# A nanobody against an HTH HARE-type domain protein

The starting design is a 118-residue nanobody set against a mostly helical patch on an HTH HARE-type domain-containing protein from the Parcubacteria group. All structures here are predicted, and every change in binding comes from a model's assessment of those structures, not from measurement.

Target sequence: MTKKLSFSDAAYEILRQTNEALSSVELVDIALLKGLIETKGKTPEATMWSVLYLEGQRNGTKSRFILIGKDKWALSEWGKETIQVEIEKYNKDTQEIQLKI

Starting nanobody: QVQLVETGGGLVQAGGSLRLSCATSGFTSGPNVMGWYRQAPGKERELVASIIGANLIDYADSVKGRFTISRDNAKNTISLEMNSLKPDDTAVYYCNIRPVGRRDDDNWGQGTQVTVSS

This is the structural model for those sequences.
């Protein structure tokens, strides 16, 4: 029955090993590449985003996941300093894209 | 545009070893899938080994325990150490780097031939 991981468990395993914040699109790409999830829906990236968001709503400060900006996910277990580094990377990337226009 | 140059292929007897190297340039920022792929005659190209982002390493079951992928960020190279080679490992080997989140990739080099004789 459970030969594959849930979307949230797959995201956890991926983030734990990559140690960098990833979008839902990036998480689904890796999860499919590694065979961690099955998808029967047409929008697994939206499903991934929603699953992680809902864990945050249900669990509050106990959630495994932290949303950075609109689309990057981090692990709360990484700690405050690591998460701040990821926040700064997100802000820099977003600003550089806007400034190049 | 990523540019990829594979080296290190050749003819080797079964049980032998080879080390492949891939010089890479034209990186984009953000996390990448860095990988070695192979294609034998009449077969589809298959993933052999990958490094995803900083530390996520994976191997095809057929090479696990025999092949080791590694990365040298200072030299912009990725390598594949191949030990205990078998005739079934005979193929053209390609390296590839793509951004995570983008699964299509039309940029393949000529590859490097690995031939394992019995």
């Amino acid at each position: 029955m459970t030969k594959k991981l849930s979307f949230s468990d797959a995201a956890y395993e991926i983030l734990r090993q990559t140690n960098e914040a990833l979008s839902s699109v990036e998480l689904v790409d890796i999860a499919l590449l590694k065979g961690l999830i099955e998808t029967k829906g047409k929008t697994p990236e939206a499903t991934m985003w929603s699953v992680l968001y809902l864990e945050g709503q249900r669990n509050g400060t106990k959630s495994r996941f932290i949303l950075i900006g609109k689309d990057k996910w981090a692990l709360s277990e990484w700690g405050k300093e690591t998460i701040q580094v990821e926040i700064e990377k997100y802000n820099k990337d977003t600003q550089e894209i806007q400034l190049k226009i | 545009q990523v540019q990829l140059v594979e080296t290190g292929g050749g003819l080797v007897q079964a049980g032998g070893s080879l080390r492949l190297s891939c010089a890479t340039s034209g990186f984009t920022s953000g996390p990448n899938v860095m990988g070695w792929y192979r294609q034998a005659p009449g077969k589809e190209r298959e993933l052999v080994a990958s490094i995803i982002g900083a530390n996520l390493i994976d191997y095809a079951d057929s090479v696990k325990g025999r092949f080791t992928i590694s990365r040298d960020n200072a030299k912009n190279t990725i390598s594949l150490e191949m030990n205990s080679l078998k005739p079934d490992d005979t193929a053209v080997y390609y390296c590839n780097i793509r951004p995570v989140g983008r699964r299509d990739d039309d940029n393949w080099g000529q590859g490097t031939q690995v031939t394992v004789s019995s």

Numbering runs sequentially along each chain and follows no antibody scheme. The binder's Val33 (CDR1), Leu47 (framework) and Ile52 (CDR2) gather around target Leu33, with Ile52 also touching target Ile30. Further along CDR2, Leu56 rests on the target's Gln17, Thr18 and Lys34, and Asp58 pairs with that lysine. In CDR3, Val100 lies against target Glu26 and Ile30, while Arg98, Gly101 and Arg103 converge on target Asp29.

Each trial mutates the incumbent, the best design so far.

## The CDR loops and the helical patch

Trial 1 changes arginine 103 to leucine. This CDR3 arginine lies against target Asp29 and forms salt bridges with it and with Glu45. Computed binding goes down. The leucine only grazes Asp29, and losing a positive charge beside acidic residues is the likely cost.

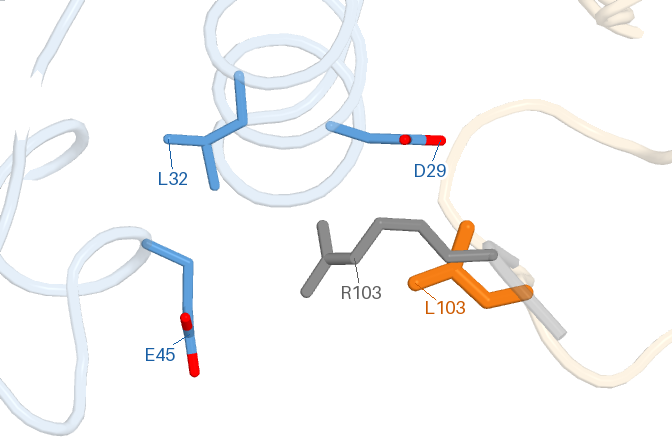
Arginine 103 to leucine near target Asp29, Leu32 and Glu45, with the old side chain gray, the new one orange and target residues blue. Dashes in these pictures mark polar contacts in a single prediction; only those that persist from model to model count as bonds in the text.

Trial 2 combines proline 31 to glutamine in CDR1 with arginine 102 to tryptophan in CDR3. The proline brushes target Glu20, Leu22 and Glu26, and the arginine brushes Asp29. Predicted affinity decreases sharply. The model cannot place this variant reliably, so there are no new contacts to read, and either mutation could be responsible.

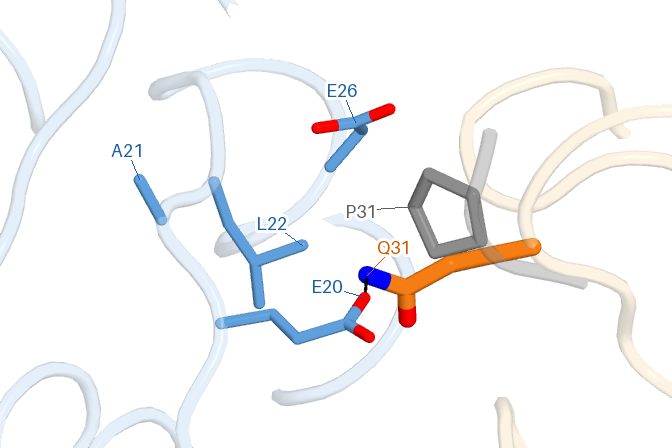
Proline 31 to glutamine, with target Glu20, Ala21, Leu22 and Glu26.

Trial 3 makes two CDR2 mutations, isoleucine 52 to methionine and asparagine 55 to threonine. The isoleucine sits on target Ile30 and Leu33, while the asparagine hardly reaches Gln17. The pair comes out far behind in the prediction, with no dependable binding arrangement. A flexible methionine may fit the hydrophobic patch less well than a branched isoleucine, but the threonine could also be disturbing the loop.

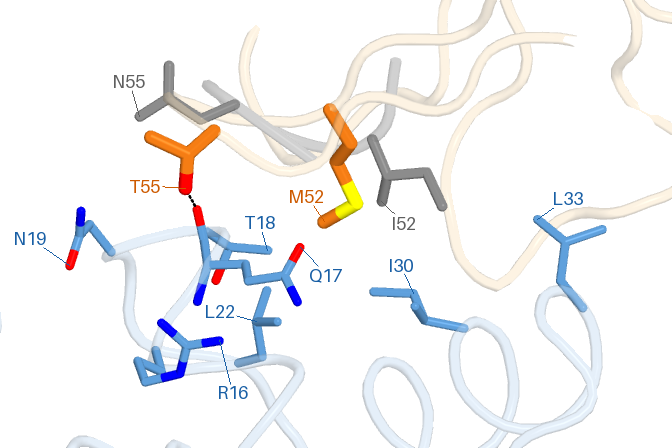
Isoleucine 52 to methionine and asparagine 55 to threonine, near target Gln17, Thr18, Ile30 and Leu33.

In trial 4, isoleucine 57 to valine shortens a CDR2 residue that has no lasting contact with the target. The variant is less likely to bind, by the model. Valine just skims target Lys34, while binder Ile52 loses target Leu33 and binder Arg103 loses its bridge to Glu45. The effect seems indirect, perhaps a shift in how the loop is supported.

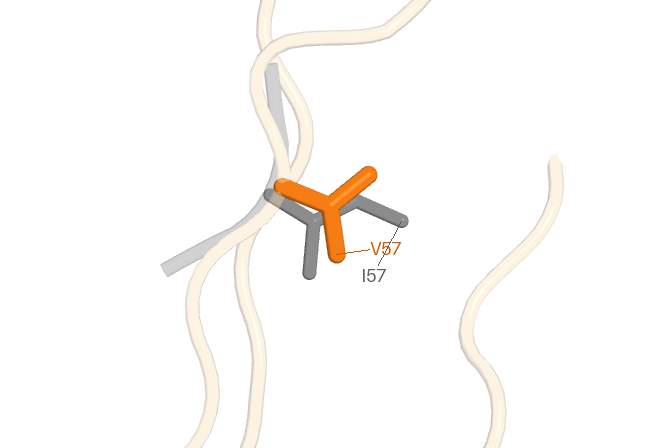
Isoleucine 57 to valine, with no target residue close enough to draw.

Trial 5 changes arginine 103 to asparagine, replacing the partner of target Asp29 and Glu45 with a short polar residue. The mutation is computed to be unfavorable. Asparagine holds no steady contact with the target. Together with the leucine result, this suggests that the starting design benefits from arginine's charge and reach.

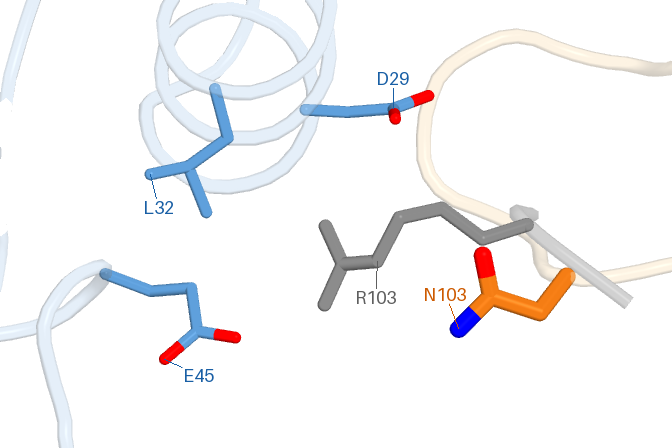
Arginine 103 to asparagine, with target Asp29, Leu32 and Glu45.

## Around target Glu20 and Asp29

Trial 6 pairs proline 31 to leucine with glycine 101 to serine. The proline sits lightly by target Glu20, Leu22 and Glu26, and the glycine's backbone hydrogen-bonds to Asp29. Computed binding goes down steeply, and the model finds no convincing placement. Glycine permits close approaches and backbone angles that other residues resist, which may matter here, although this trial cannot separate the mutations.

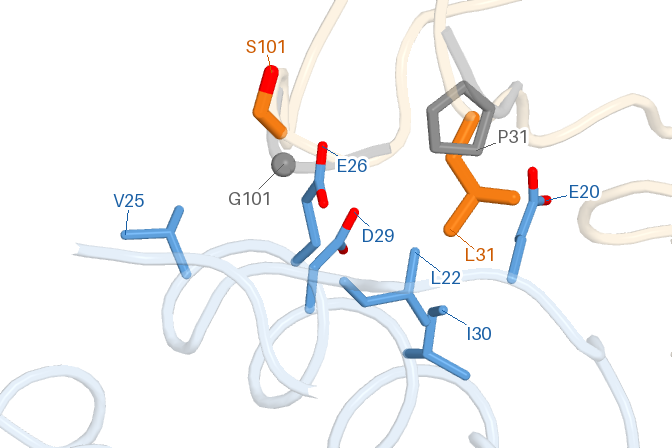
Proline 31 to leucine and glycine 101 to serine, overlaid on the incumbent's pose near target Glu20, Leu22, Glu26 and Asp29.

Trial 7 tests proline 31 to leucine alone, at the same light contact with target Glu20, Leu22 and Glu26. Predicted affinity increases, and this variant becomes the incumbent. Leucine packs against Glu20, probably using its extra reach to meet the nonpolar part of that residue, though binder Leu56 lets go of target Thr18. The result points to the serine at 101 as the problem in trial 6.

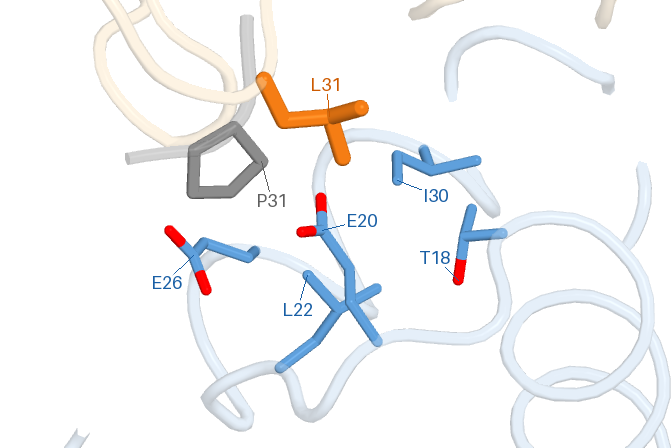
Proline 31 to leucine, with target Thr18, Glu20, Leu22, Glu26 and Ile30.

Trial 8 changes arginine 102 to serine, where the arginine has only a glancing contact with target Asp29. Computed binding is essentially unchanged, and the incumbent stays. Serine touches Asp29 just as faintly, so the charge at this position appears to add little.

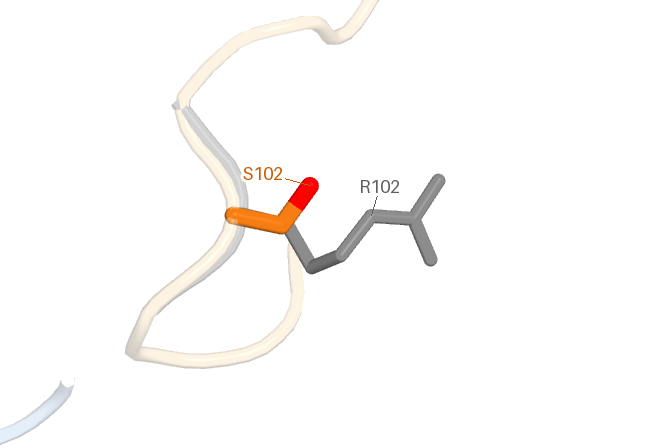
Arginine 102 to serine, with no target residue near enough to appear.

Trial 9 adds a single carbon through valine 100 to isoleucine. In the incumbent, the valine nestles against target Glu26, Asp29 and Ile30. The mutation is computed to be strongly unfavorable. Isoleucine keeps the same neighbors, but binder Leu47 comes off target Leu33 and binder Arg103 stops packing on Asp29. The extra bulk may push a snug interface out of position.

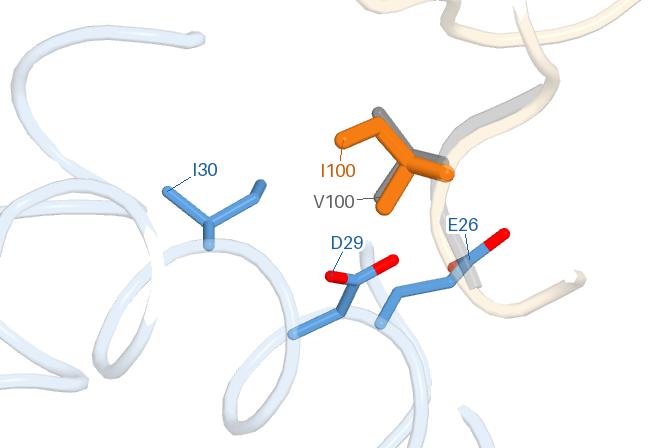
Valine 100 to isoleucine, with target Glu26, Asp29 and Ile30.

Trial 10 joins valine 100 to arginine with glycine 101 to tyrosine. The original residues provide packing on target Glu26, Asp29 and Ile30 and the backbone hydrogen bond to Asp29. By the model, the variant is much less likely to bind, and no reliable complex emerges. Arginine suits an acidic surface in principle, but either large side chain could crowd this close approach.

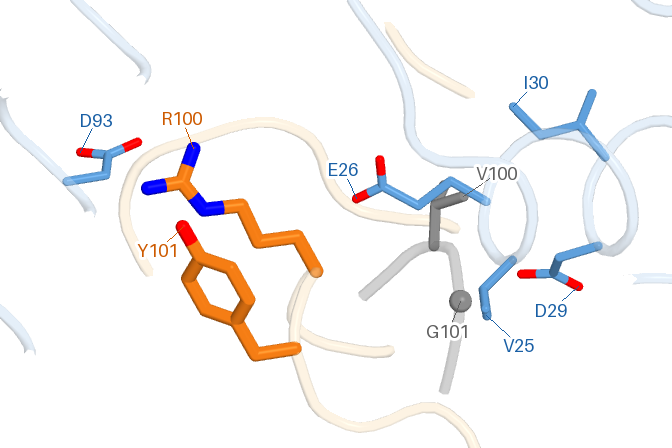
Valine 100 to arginine and glycine 101 to tyrosine, overlaid on the incumbent's pose near target Val25, Glu26, Asp29 and Ile30.

Trial 11 makes leucine 31 to histidine and glycine 101 to leucine, altering the contact with target Glu20 and the backbone link to Asp29. Predicted affinity decreases greatly, and the binder's placement is uncertain. The histidine's share is unknown, but every variant that gives position 101 a side chain has fared this way, consistent with a need for glycine.

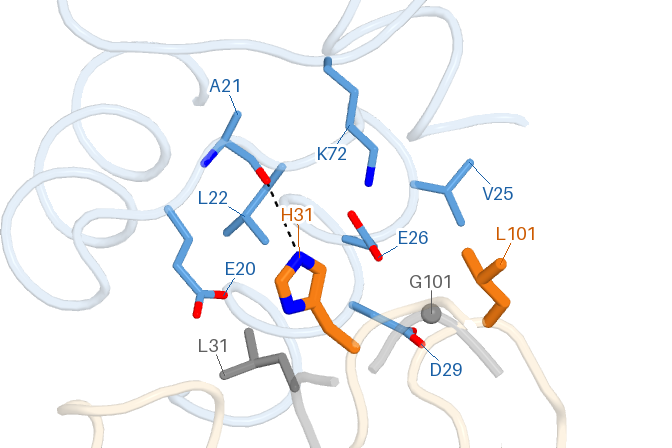
Leucine 31 to histidine and glycine 101 to leucine, near target Glu20, Leu22, Val25, Glu26 and Asp29.

## From target Gln17 to Lys34

Trial 12 combines leucine 56 to methionine with arginine 103 to serine. The leucine rests on target Gln17 and Lys34, and the arginine packs against and bridges to Asp29. The prediction is about level, so neither mutation is kept. Methionine retains the leucine's contacts, while serine makes no steady ones. Arg103 may matter less in this incumbent, where it lacks the Glu45 bridge, or methionine may offset its loss.

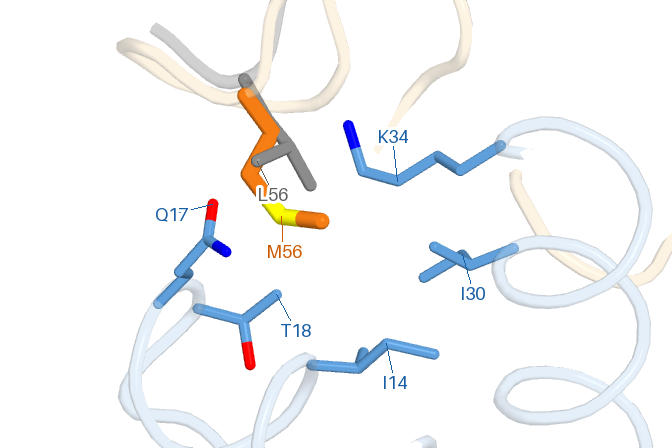
Leucine 56 to methionine, with target Ile14, Gln17, Thr18, Ile30 and Lys34.

Trial 13 introduces leucine 31 to phenylalanine and proline 99 to glutamate. The leucine packs on target Glu20, and the CDR3 proline only just meets Asp29. This variant comes out behind in the prediction. Phenylalanine spreads across target Thr18, Glu20, Leu22 and Ile30, while glutamate finds no lasting partner. An acid near Asp29 or the loss of proline's rigidity could outweigh the broader packing, but the ring itself may also fit poorly.

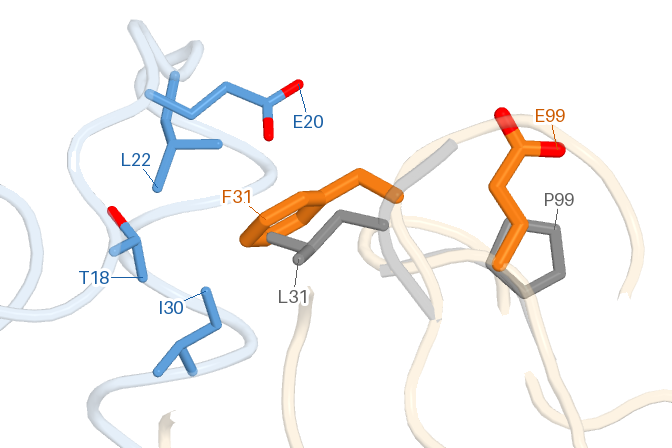
Leucine 31 to phenylalanine and proline 99 to glutamate, with target Thr18, Glu20, Leu22 and Ile30.

Trial 14 changes leucine 56 to phenylalanine, enlarging the residue on target Gln17 and Lys34. Predicted affinity holds roughly steady, and the incumbent remains. The ring adds target Ile14, Thr18 and Ile30 to those contacts, and binder Leu31 gains Leu22. However, binder Leu47 and Ile52 both lose target Leu33, so the gains and losses may cancel.

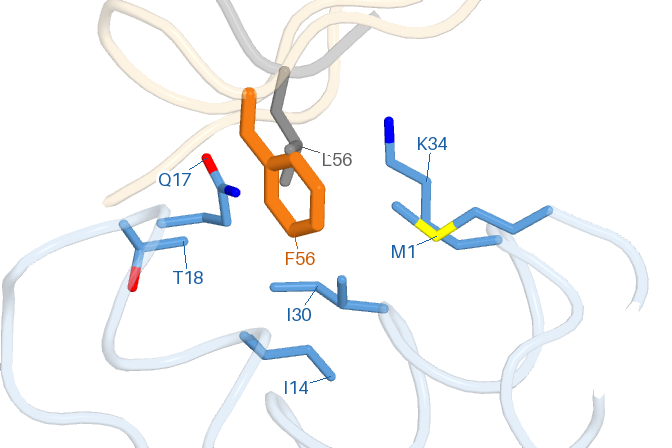
Leucine 56 to phenylalanine, among target Ile14, Gln17, Thr18, Ile30 and Lys34.

Trial 15 is arginine 98 to histidine, at a CDR3 residue that forms a salt bridge with target Asp29. Computed binding goes down by a wide margin, leaving no trustworthy pose. Histidine is shorter and mostly uncharged at neutral pH, so it probably cannot maintain a bridge that helps position the loop.

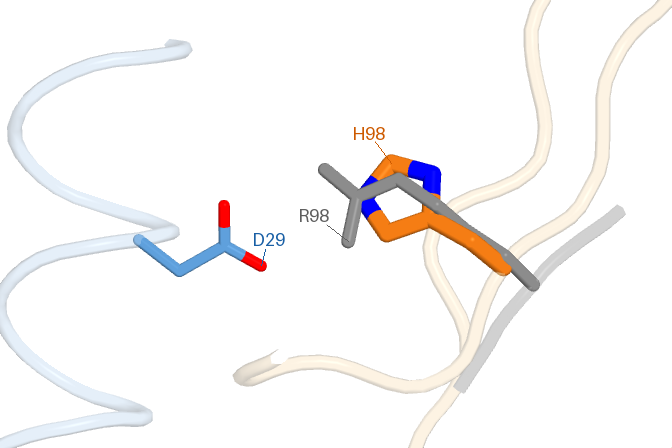
Arginine 98 to histidine, beside target Asp29.

Trial 16 pairs aspartate 58 to alanine with arginine 102 to serine. The aspartate packs against target Lys34 and forms a salt bridge with it, while the arginine skims Asp29. The pair comes out ahead in the prediction and becomes the incumbent. Alanine still packs on Lys34, and serine stays marginal. Binder Leu56 trades target Lys34 for Thr18, Leu47 leaves target Leu33, and Arg103 no longer packs on Asp29. Since the serine alone was neutral in trial 8, alanine is the likelier source of the gain. The salt bridge may not repay the cost of stripping water from the aspartate.

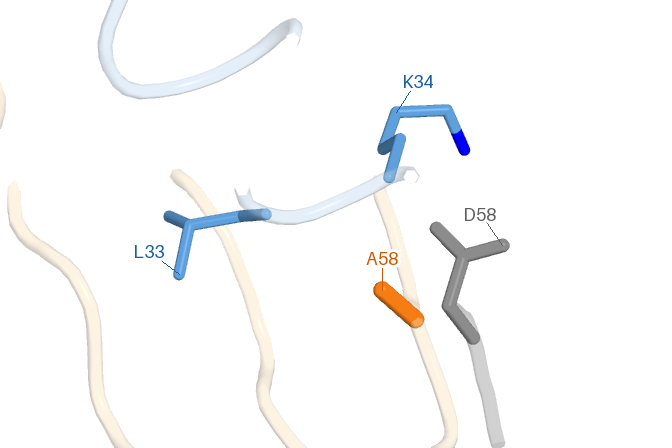
Aspartate 58 to alanine, with target Leu33 and Lys34.

Trial 17 changes alanine 58 to glutamate, where the alanine rests against target Lys34. Predicted affinity decreases. Glutamate keeps the packing and restores a salt bridge to the lysine. Both acids therefore make the expected charge pair yet appear inferior to alanine, suggesting that a small, uncharged residue better suits this spot near target Leu33.

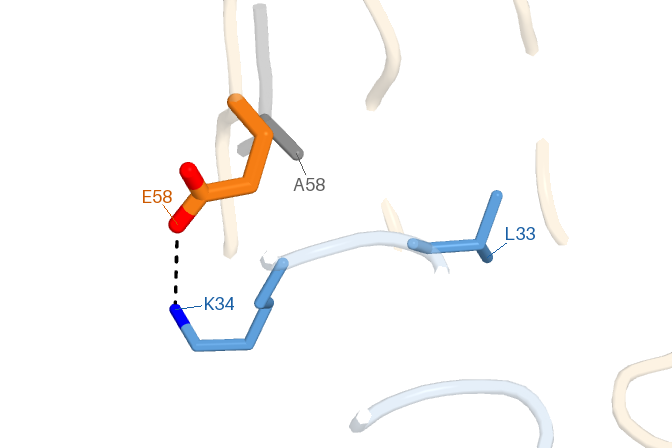
Alanine 58 to glutamate, with target Leu33 and Lys34.

Trial 18 makes valine 100 to lysine, at the contact with target Glu26, Asp29 and Ile30. The mutation is computed to be highly unfavorable, and the model settles on no credible arrangement. Despite the nearby acids, lysine fares badly, as does the uncharged isoleucine. Size and shape probably govern this position.

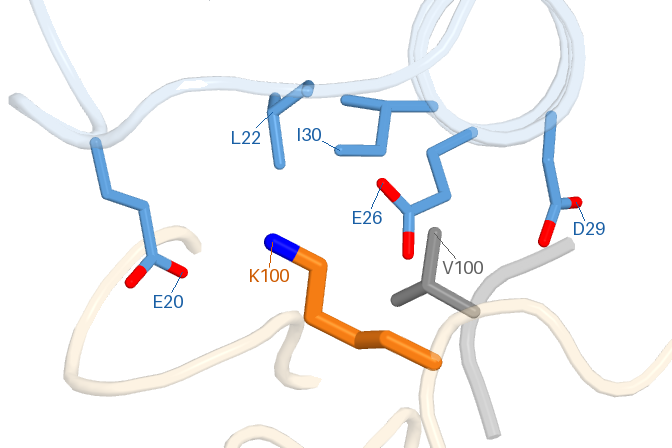
Valine 100 to lysine, overlaid on the incumbent's pose near target Glu20, Leu22, Glu26, Asp29 and Ile30.

## The whole interface

The best design is the variant from trial 16, carrying proline 31 to leucine, aspartate 58 to alanine and arginine 102 to serine. It comes out far ahead of the start in the prediction, although confidence in its modelled interface is only moderate.

Final nanobody: QVQLVETGGGLVQAGGSLRLSCATSGFTSGLNVMGWYRQAPGKERELVASIIGANLIAYADSVKGRFTISRDNAKNTISLEMNSLKPDDTAVYYCNIRPVGSRDDDNWGQGTQVTVSS

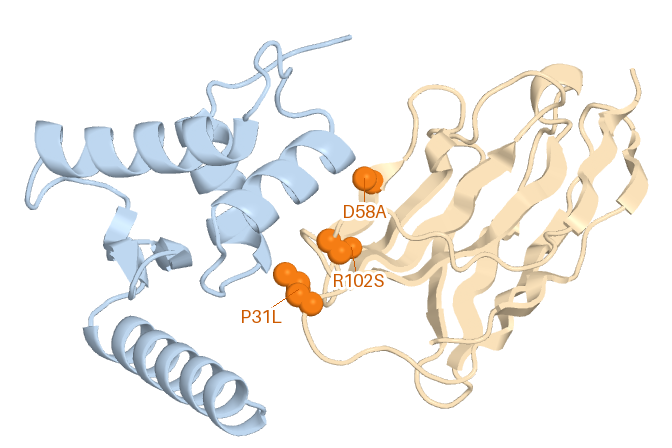
The final complex, with the target pale blue, the binder pale orange and the side chains that differ from the start as orange spheres.

The predictions favor a close CDR3 fit around target Asp29. Binder Arg98 supplies a long, positive side chain for the salt bridge, Gly101 offers a backbone hydrogen bond, and the compact Val100 packs against target Glu26, Asp29 and Ile30. Larger residues at 100 are best avoided, even with a complementary charge. The same goes for any side chain at 101, although that evidence comes from paired mutations.

Beside this, the modelled interface relies on hydrophobic side chains, with binder Val33 and Ile52 covering target Leu33 and Ile52 also meeting Ile30. Binder Leu56 lies on target Gln17 and Thr18, and phenylalanine there brings no net predicted gain. Opposite target Lys34, the predictions prefer a small, neutral residue at binder position 58 to an acid.

At the binder's edges, leucine is favored over proline at 31, though its contact with target Glu20 is not prominent in the final model. Position 102 tolerates serine, while arginine at 103 helps the starting design and is less clearly needed later. Binder Ile57 is worth keeping despite its lack of direct contact. Overall, the predictions favor preserving the tight fit at target Asp29 and Ile30 over adding bulk or extra charge pairs.